Engineer: The target is a carrier domain-containing protein from Mesorhizobium: MTLLEIEQLVLKTLNALVAEKVEVSMTTRMRDLGLDSLDYNELATAIESRLGWFVDDYKLWQYESVRHVADAVASQELRTAEPPAVRQLLE

The starting design is a 90-residue minibinder: SRRREREGRVPLSPEEELDFMPGANLLQYEVFRFRREGGDAEALLRLIAEVARRLYEKYGRADDAEAEEVRRMIERMLEMYRRRVAEAAA

Predicted starting complex, target first:
């Protein structure tokens, strides 16, 4: 995918998640979108479905802006080569 | 989150949000693998239920507004993953 196509995928997905209550642009800060952990999971899943490789939604929390997320997708920084370790969920 | 705050809901703590994310990440990976390699859909549904049960036990038992929001998030997670498994199995 081109960078432009990745930008459009990310914007389309985020617009759906925020249900049109907030205008989303490439300069929008992720924290201003009101997303919770399951929204980040939906974003990661949408990207995964388009690109065919596993997207680590945990990493998505760390990016400050929509631009940073799109760039991380384009550079494959969000791609994980190994399955996530079984996290000690709720130890 | 700001969205939950703007809707008048009780926000979850950062720790609660972070525990939902590992659970959701595990389930996301297992569904991704199921789509690629196939497998036992019933076992995957049991895993989804087990993650939900653990979140409920840790955060969802209290009689307060925060635990009520946790229970709503668990229901949302269950719906998301059951739908994804059904779609992957079709």
């Amino acid at each position: 995918m081109t960078l432009l196509e990745i930008e459009q995928l990310v914007l389309k997905t985020l617009n759906a998640l925020v249900a049109e209550k907030v205008e989303v642009s490439m300069t929008t800060r992720m924290r201003d979108l009101g997303l919770d952990s399951l929204d980040y999971n939906e974003l990661a899943t949408a990207i995964e479905s388009r690109l065919g490789w596993f997207v680590d939604d945990y990493k998505l929390w760390q990016y400050e802006s929509v631009r940073h997320v799109a760039d991380a997708v384009a550079s494959q920084e969000l791609r994980t080569a190994e399955p996530p370790a079984v996290r000690q969920l709720l130890e | 989150s700001r969205r939950r705050e703007r809707e008048g809901r009780v926000p979850l703590s950062p720790e609660e949000e972070l525990d939902f994310m590992p659970g959701a990440n595990l389930l996301q990976y297992e569904v991704f693998r199921f789509r690629r390699e196939g497998g036992d859909a019933e076992a995957l549904l049991r895993l989804i239920a087990e993650v939900a049960r653990r979140l409920y036990e840790k955060y969802g038992r209290a009689d307060d507004a925060e635990a009520e929001e946790v229970r709503r998030m668990i229901e949302r997670m269950l719906e998301m993953y059951r739908r994804r498994v059904a779609e992957a199995a079709a």

How does it sit?

Analyst: Binder helix 3 lies across target Asn41, Glu48 and the stretch from Gly52 to Asp57. Helix 5 covers target Leu38 and nearby acidic residues, while helix 4 meets target Leu89 and Leu90. All structures and effects on binding here are computed predictions, not measurements.

Engineer: The first step is Glu17Ile/Tyr81Ala. Binder Glu17, in helix 2, hydrogen-bonds to target Ser37 and touches Trp61; binder Tyr81, in helix 5, hydrogen-bonds to target Asn41. Does the binder bind better with these mutations?

Analyst: No, it is predicted to bind far worse, so the start remains the running best. No reliable pose emerges. Neither new side chain can hydrogen-bond, which may explain the loss, but their effects cannot be separated.

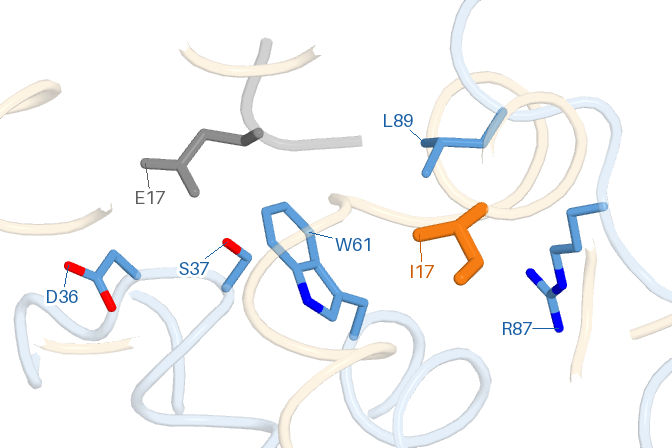
Glu17Ile overlaid on the earlier pose, with the old side chain gray, the new one orange, and target residues including Ser37 and Trp61 blue. Here and below, any dashes link polar atoms that lie close in one sampled model; the text goes by what most predictions agree on, which may be fewer bonds.

Engineer: In Arg4His/Gln28Lys, helix 1's Arg4 starts out salt-bridged to target Asp36. Helix 3's Gln28 touches target Phe54 and hydrogen-bonds to Glu48 and the Val55 backbone. Does this variant bind less or more avidly?

Analyst: More avidly, by prediction, and it becomes the running best. His4 has no lasting contact. Lys28 keeps the backbone bond, lies against target Asn41, Ala44 and Phe54, and forms salt bridges with Glu48 and Asp57. A positive charge between two carboxylates plausibly helps, although neither mutation is tested alone.

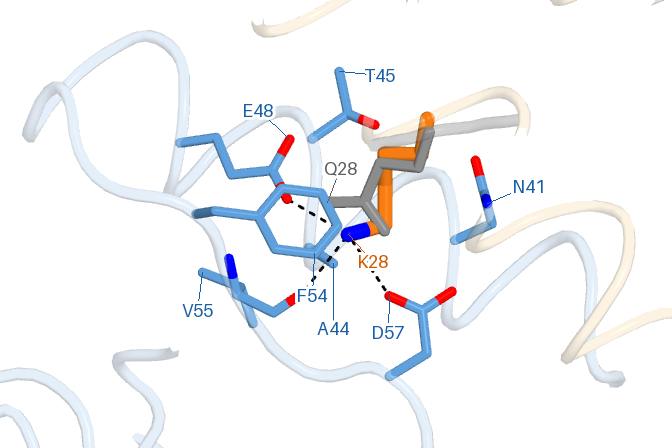
Gln28Lys among target Glu48, Phe54, Val55 and Asp57.

Engineer: Gly8Asn changes a helix 1 residue with no stable target contact. Would it bind better or worse than the running best?

Analyst: Neither; the prediction is about the same, and Gly8 stays. Asparagine finds no partner either.

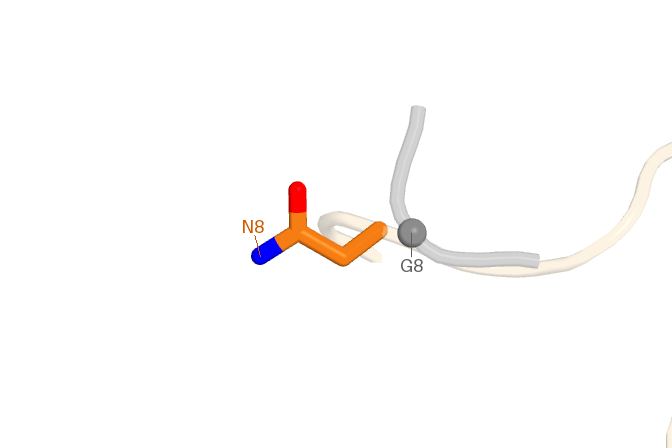
Gly8Asn, with no target residue near enough to draw.

Engineer: Lys28Val replaces the lysine bridging target Glu48 and Asp57. Does that improve binding?

Analyst: No, predicted binding is far worse, and Lys28 stays. There is no dependable pose, but short, uncharged valine presumably cannot satisfy that acidic site.

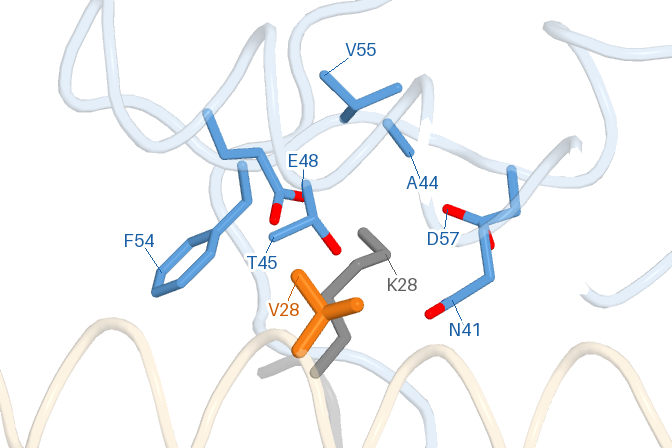
Lys28Val beside target Glu48, Phe54 and Asp57.

Engineer: Ser1Phe/Glu17Leu changes the binder's first residue, now without a steady partner, and the glutamate bonded to target Ser37. Is binding less or more avid?

Analyst: Less avid in the model, so both are dropped. Neither new residue holds a contact, and the binder shifts, parting its Met21 from target Trp61. Losing the Ser37 bonds may contribute.

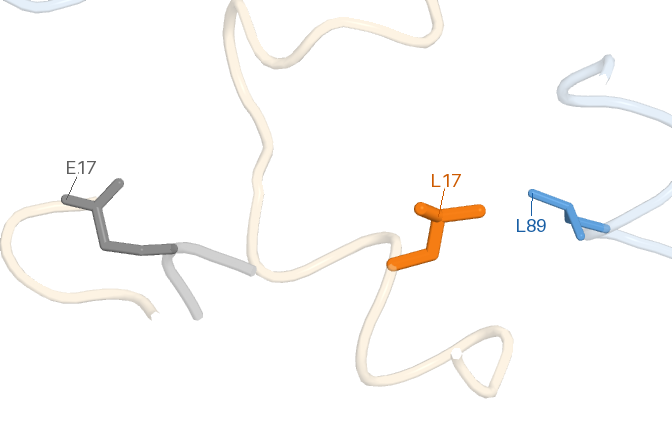
Glu17Leu near target Leu89, with the old binder overlaid on the new pose.

Engineer: Asn25Gln lengthens a helix 3 residue touching target Asp57 and Pro84. Better or worse?

Analyst: About the same, as computed, so Asn25 stays. Gln25 adds contacts with target Phe54 and Tyr58 and a bond to the Asp57 backbone. Binder Met21, Pro22 and Lys28 lose contacts, perhaps cancelling the gain.

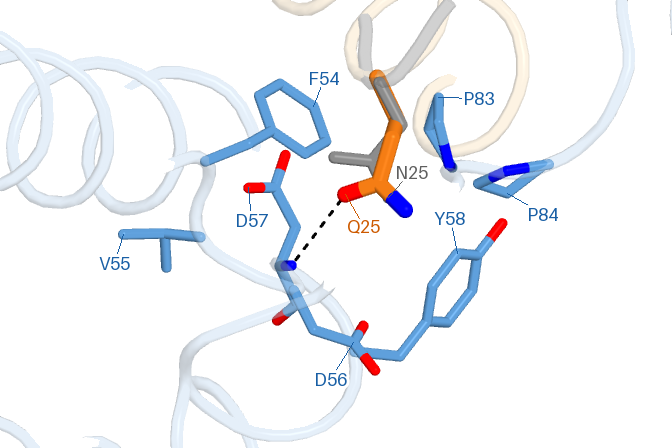
Asn25Gln among target Phe54, Asp57, Tyr58 and Pro84.

Engineer: Tyr29Glu/Arg35Leu alters helix 3, where Tyr29 rests on target Phe54 and Pro83, and Arg35 hydrogen-bonds to target Ser49. Does it bind better?

Analyst: No, the prediction is far worse, and the pair is discarded. No trustworthy pose results. Trading an aromatic ring for a negative charge beside an acidic surface could be costly, as could losing the serine bond.

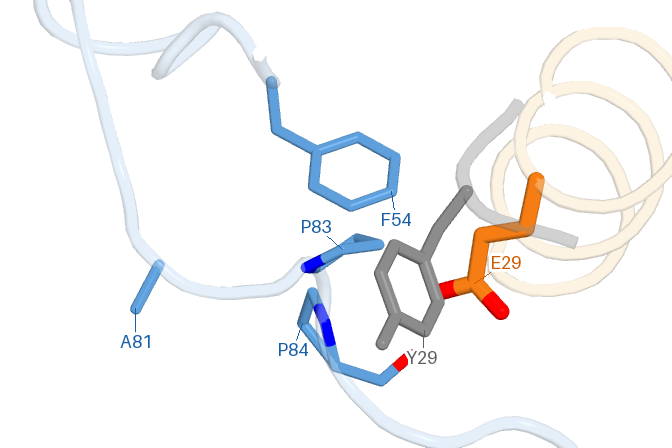
Tyr29Glu beside target Phe54, Pro83 and Pro84.

Engineer: Next is Phe32Asn/Arg54Tyr. Helix 3's Phe32 covers target Glu48, Gly52, Trp53 and Phe54; helix 4's Arg54 bonds to the target backbone from Leu89 to Glu91. Less or more avid?

Analyst: Less avid, by prediction, and neither is kept. Asn32 only hydrogen-bonds to target Glu48, and Tyr54 has no steady partner. Both the lost ring packing and the lost backbone bonds may matter.

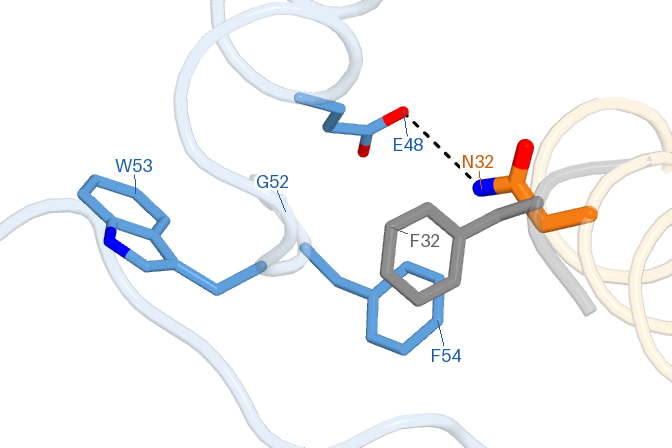
Phe32Asn against target Glu48, Gly52, Trp53 and Phe54.

Engineer: Asn25Arg/Arg54Ile replaces that same arginine and the asparagine touching target Asp57 and Pro84. Would it bind better or worse?

Analyst: Neither; modelled binding is about level, so the running best stands. Arg25 pairs with target Asp56 and touches Tyr58, and Ile54 meets target Leu90, but binder Lys28 loses its bridge to target Asp57. Arg54 thus seems replaceable, at least in this combination.

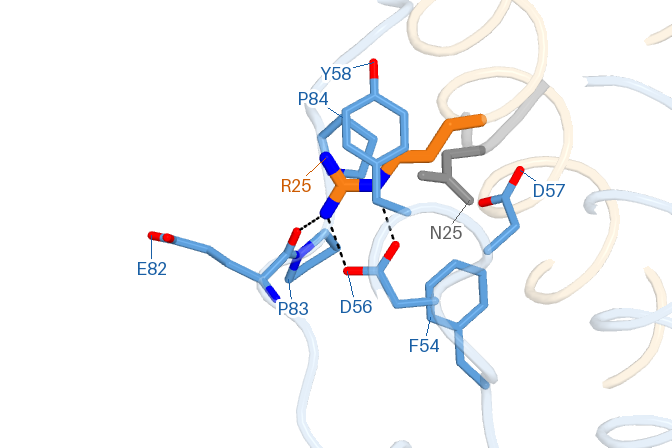
Asn25Arg near target Asp56, Asp57 and Tyr58.

Engineer: Arg35Lys swaps the residue bonded to target Ser49. Is binding better?

Analyst: No, it is predicted to be about the same, and Arg35 stays. Lysine only grazes Ser49, suggesting that this bond contributes little.

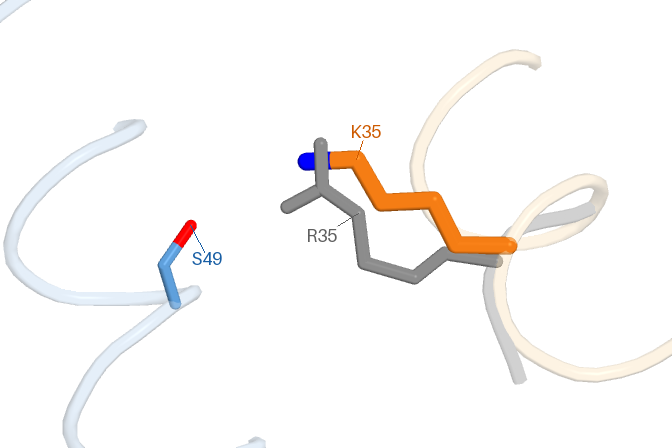
Arg35Lys beside target Ser49.

Engineer: Leu55Met changes a helix 4 residue that just brushes target Leu89. Does it bind less or more avidly?

Analyst: About equally avidly in the model, and Leu55 stays. Methionine makes no persistent contact, so this position looks peripheral.

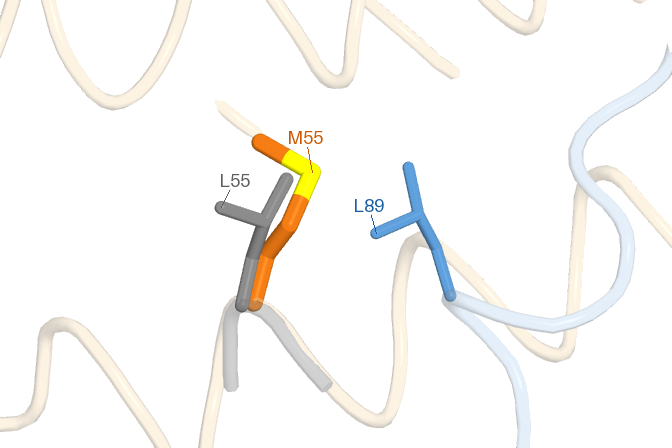
Leu55Met near target Leu89.

Engineer: Lys28Gly/Met73Ile changes the lysine between target Glu48 and Asp57, and a helix 5 methionine on target Leu38. Better or worse?

Analyst: Far worse, as predicted, and both are dropped. The pose moves; Ile73 still meets target Leu38, but Gly28 scarcely reaches target Phe54. Given Lys28Val, the missing lysine is the likelier cause.

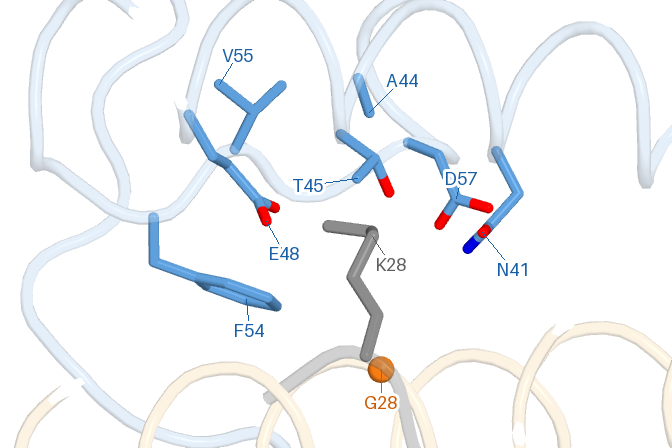
Lys28Gly among target Glu48, Phe54 and Asp57.

Engineer: Met21Phe alters a loop residue lying against target Asp57, Tyr58 and Trp61. Does the binder bind better with it?

Analyst: Yes, predicted binding is better, making this the running best. Phe21 keeps target Trp61 and now meets Ser37 and Leu38. The binder resettles, bringing its Pro11 and Leu12 onto target Tyr58 and its Pro14 onto target Pro84. The ring's hydrophobic fit and this extra packing probably both help.

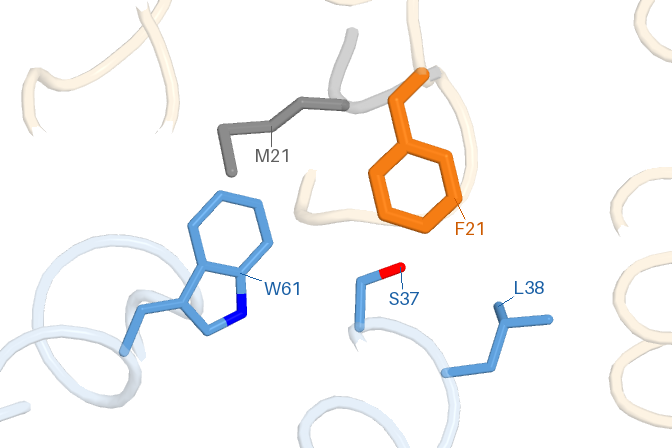
Met21Phe with target Ser37, Leu38 and Trp61, the old binder overlaid on the new pose.

Engineer: Phe21Met/Met73Arg removes that ring from target Ser37, Leu38 and Trp61, and replaces a methionine now only skimming Leu38. Less or more avid?

Analyst: Less avid, by prediction, so neither is kept. Met21 regains its former partners, while Arg73 forms a salt bridge with target Asp36 and a hydrogen bond to Ser37. The pose changes and binder Pro11, Leu12 and Pro14 lose that extra packing, which may outweigh the polar gains.

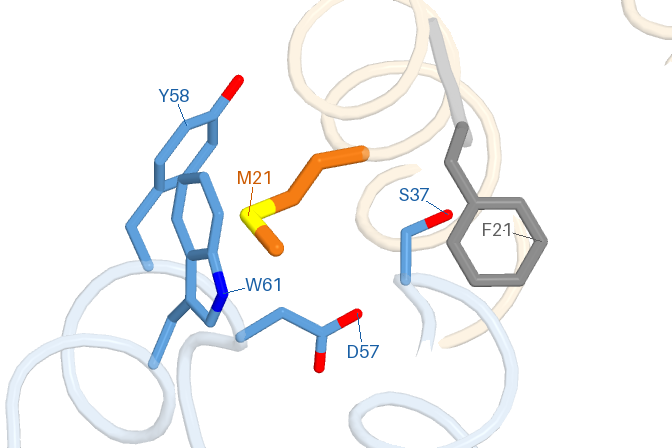
Phe21Met with target Asp57, Tyr58 and Trp61, the old binder overlaid on the new pose.

Engineer: In Arg36Leu/Leu47Phe, helix 3's Arg36 has no regular partner, and helix 4's Leu47 touches target Val86. Would this bind better or worse?

Analyst: Worse in the model, and the running best stands. Leu36 grazes target Gly52, Phe47 loses target Val86, and the packing from binder Pro11, Leu12 and Pro14 goes as the pose shifts. Phenylalanine may be too bulky here, though it is not tested alone.

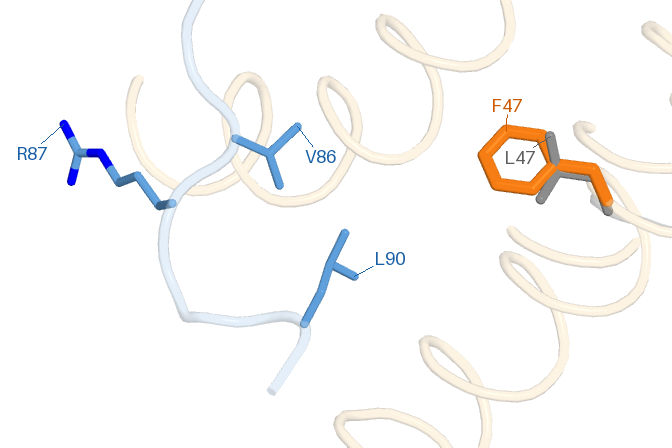
Leu47Phe near target Val86, Arg87 and Leu90.

Engineer: Met73Arg now comes alone, replacing the light touch on target Leu38. Does binding improve?

Analyst: No, it is computed to be worse, so Met73 stays. Arg73 again bonds to target Asp36 and Ser37, and binder Pro11, Leu12 and Pro14 again lose their packing. This mutation hurts even with Phe21 present, perhaps by drawing the binder into a poorer pose.

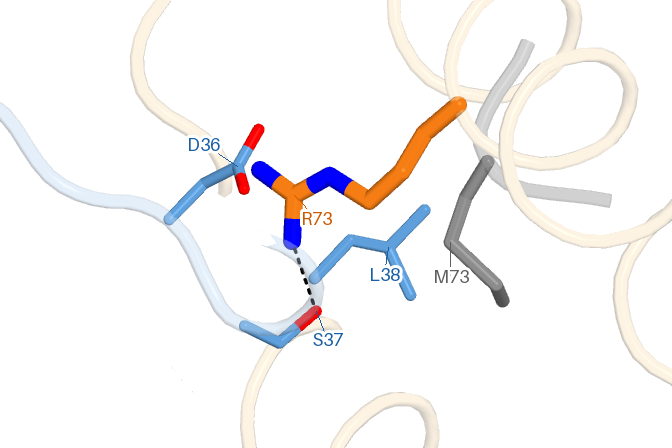
Met73Arg beside target Asp36, Ser37 and Leu38.

Engineer: Glu16Ile changes a helix 2 residue with no lasting target contact. Is binding less or more avid?

Analyst: Less avid, by prediction, and Glu16 stays. Ile16 has no partner either, yet the binder moves and loses the same packing on target Tyr58 and Pro84. Direct contacts do not explain why.

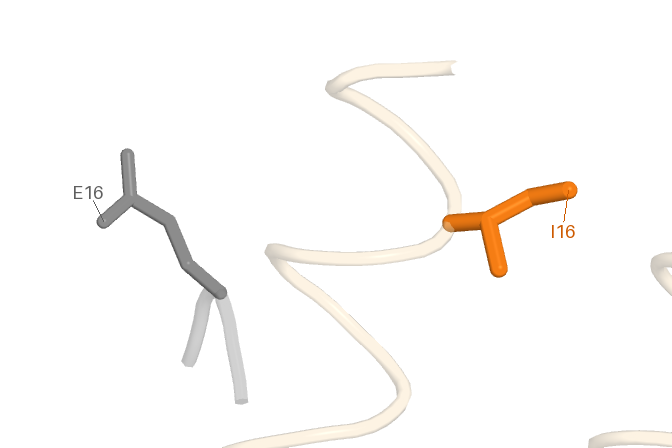
Glu16Ile, with the old binder overlaid on the new pose and no target residue near enough to draw.

Engineer: Leu26Tyr/Glu30Gln alters helix 3, where Leu26 touches target Leu89 and Glu30 bonds to the target Val86 backbone. Better or worse?

Analyst: Predicted binding is worse, and both are dropped. Tyr26 meets target Val86 and Leu90 instead, Gln30 holds no contact, and the packing from binder Pro11, Leu12 and Pro14 is lost. Either the added bulk or the missing bond could move the pose.

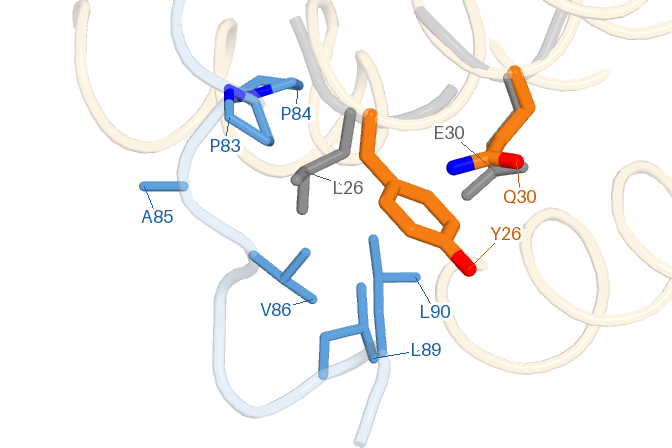
Leu26Tyr/Glu30Gln near target Val86, Leu89 and Leu90.

Engineer: Leu18Gln/Lys28Arg changes a helix 2 leucine on target Leu89 and Leu90, and the lysine bridging target Glu48 and Asp57. Does it bind better?

Analyst: No, far worse in the model, so neither is kept. Arg28 preserves both salt bridges but loses target Asn41, Gln18 leaves the target leucines, and the pose shifts. Lost hydrophobic packing or arginine's larger head could be responsible.

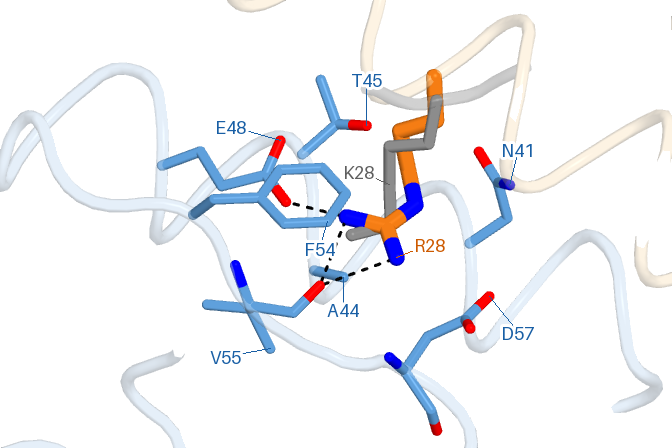
Lys28Arg among target Asn41, Glu48, Phe54 and Asp57.

Engineer: Which design is best overall?

Analyst: The one carrying Arg4His/Met21Phe/Gln28Lys, which has a confidently modelled interface and is predicted to bind far better than the start: SRRHEREGRVPLSPEEELDFFPGANLLKYEVFRFRREGGDAEALLRLIAEVARRLYEKYGRADDAEAEEVRRMIERMLEMYRRRVAEAAA

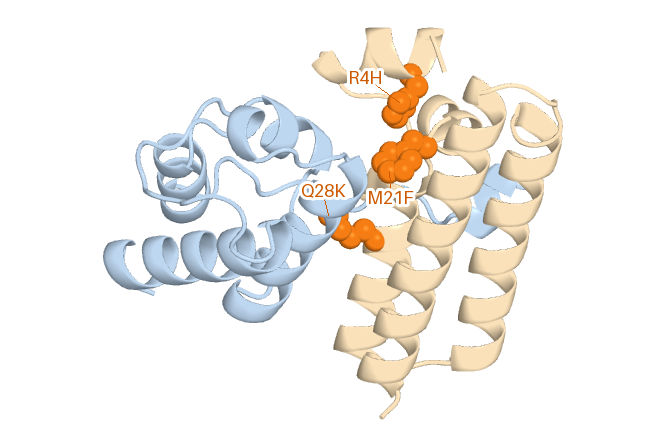
The final complex, with the target pale blue, the binder pale orange, and Arg4His/Met21Phe/Gln28Lys as orange spheres.

Engineer: What does this target want from a binder?

Analyst: The predictions favor lysine at binder position 28, between target Glu48 and Asp57, and phenylalanine at 21, against target Leu38 and Trp61. Paired mutations suggest, less firmly, keeping binder Tyr29 and Phe32 as aromatic cover for target Phe54, and binder leucines 18, 26 and 47 against the target's Val86, Leu89 and Leu90 patch. In helix 5, Met77 and Met80 cover target Leu38 while arginines 76, 83 and 84 pair with target carboxylates, though none of these is varied.

The predictions disfavor short, uncharged residues at binder position 28, arginine at 73 and isoleucine at 16. Above all, they favor preserving the whole fit: even a new salt bridge can accompany weaker predicted binding when binder Pro11, Leu12 and Pro14 come off target Tyr58 and Pro84.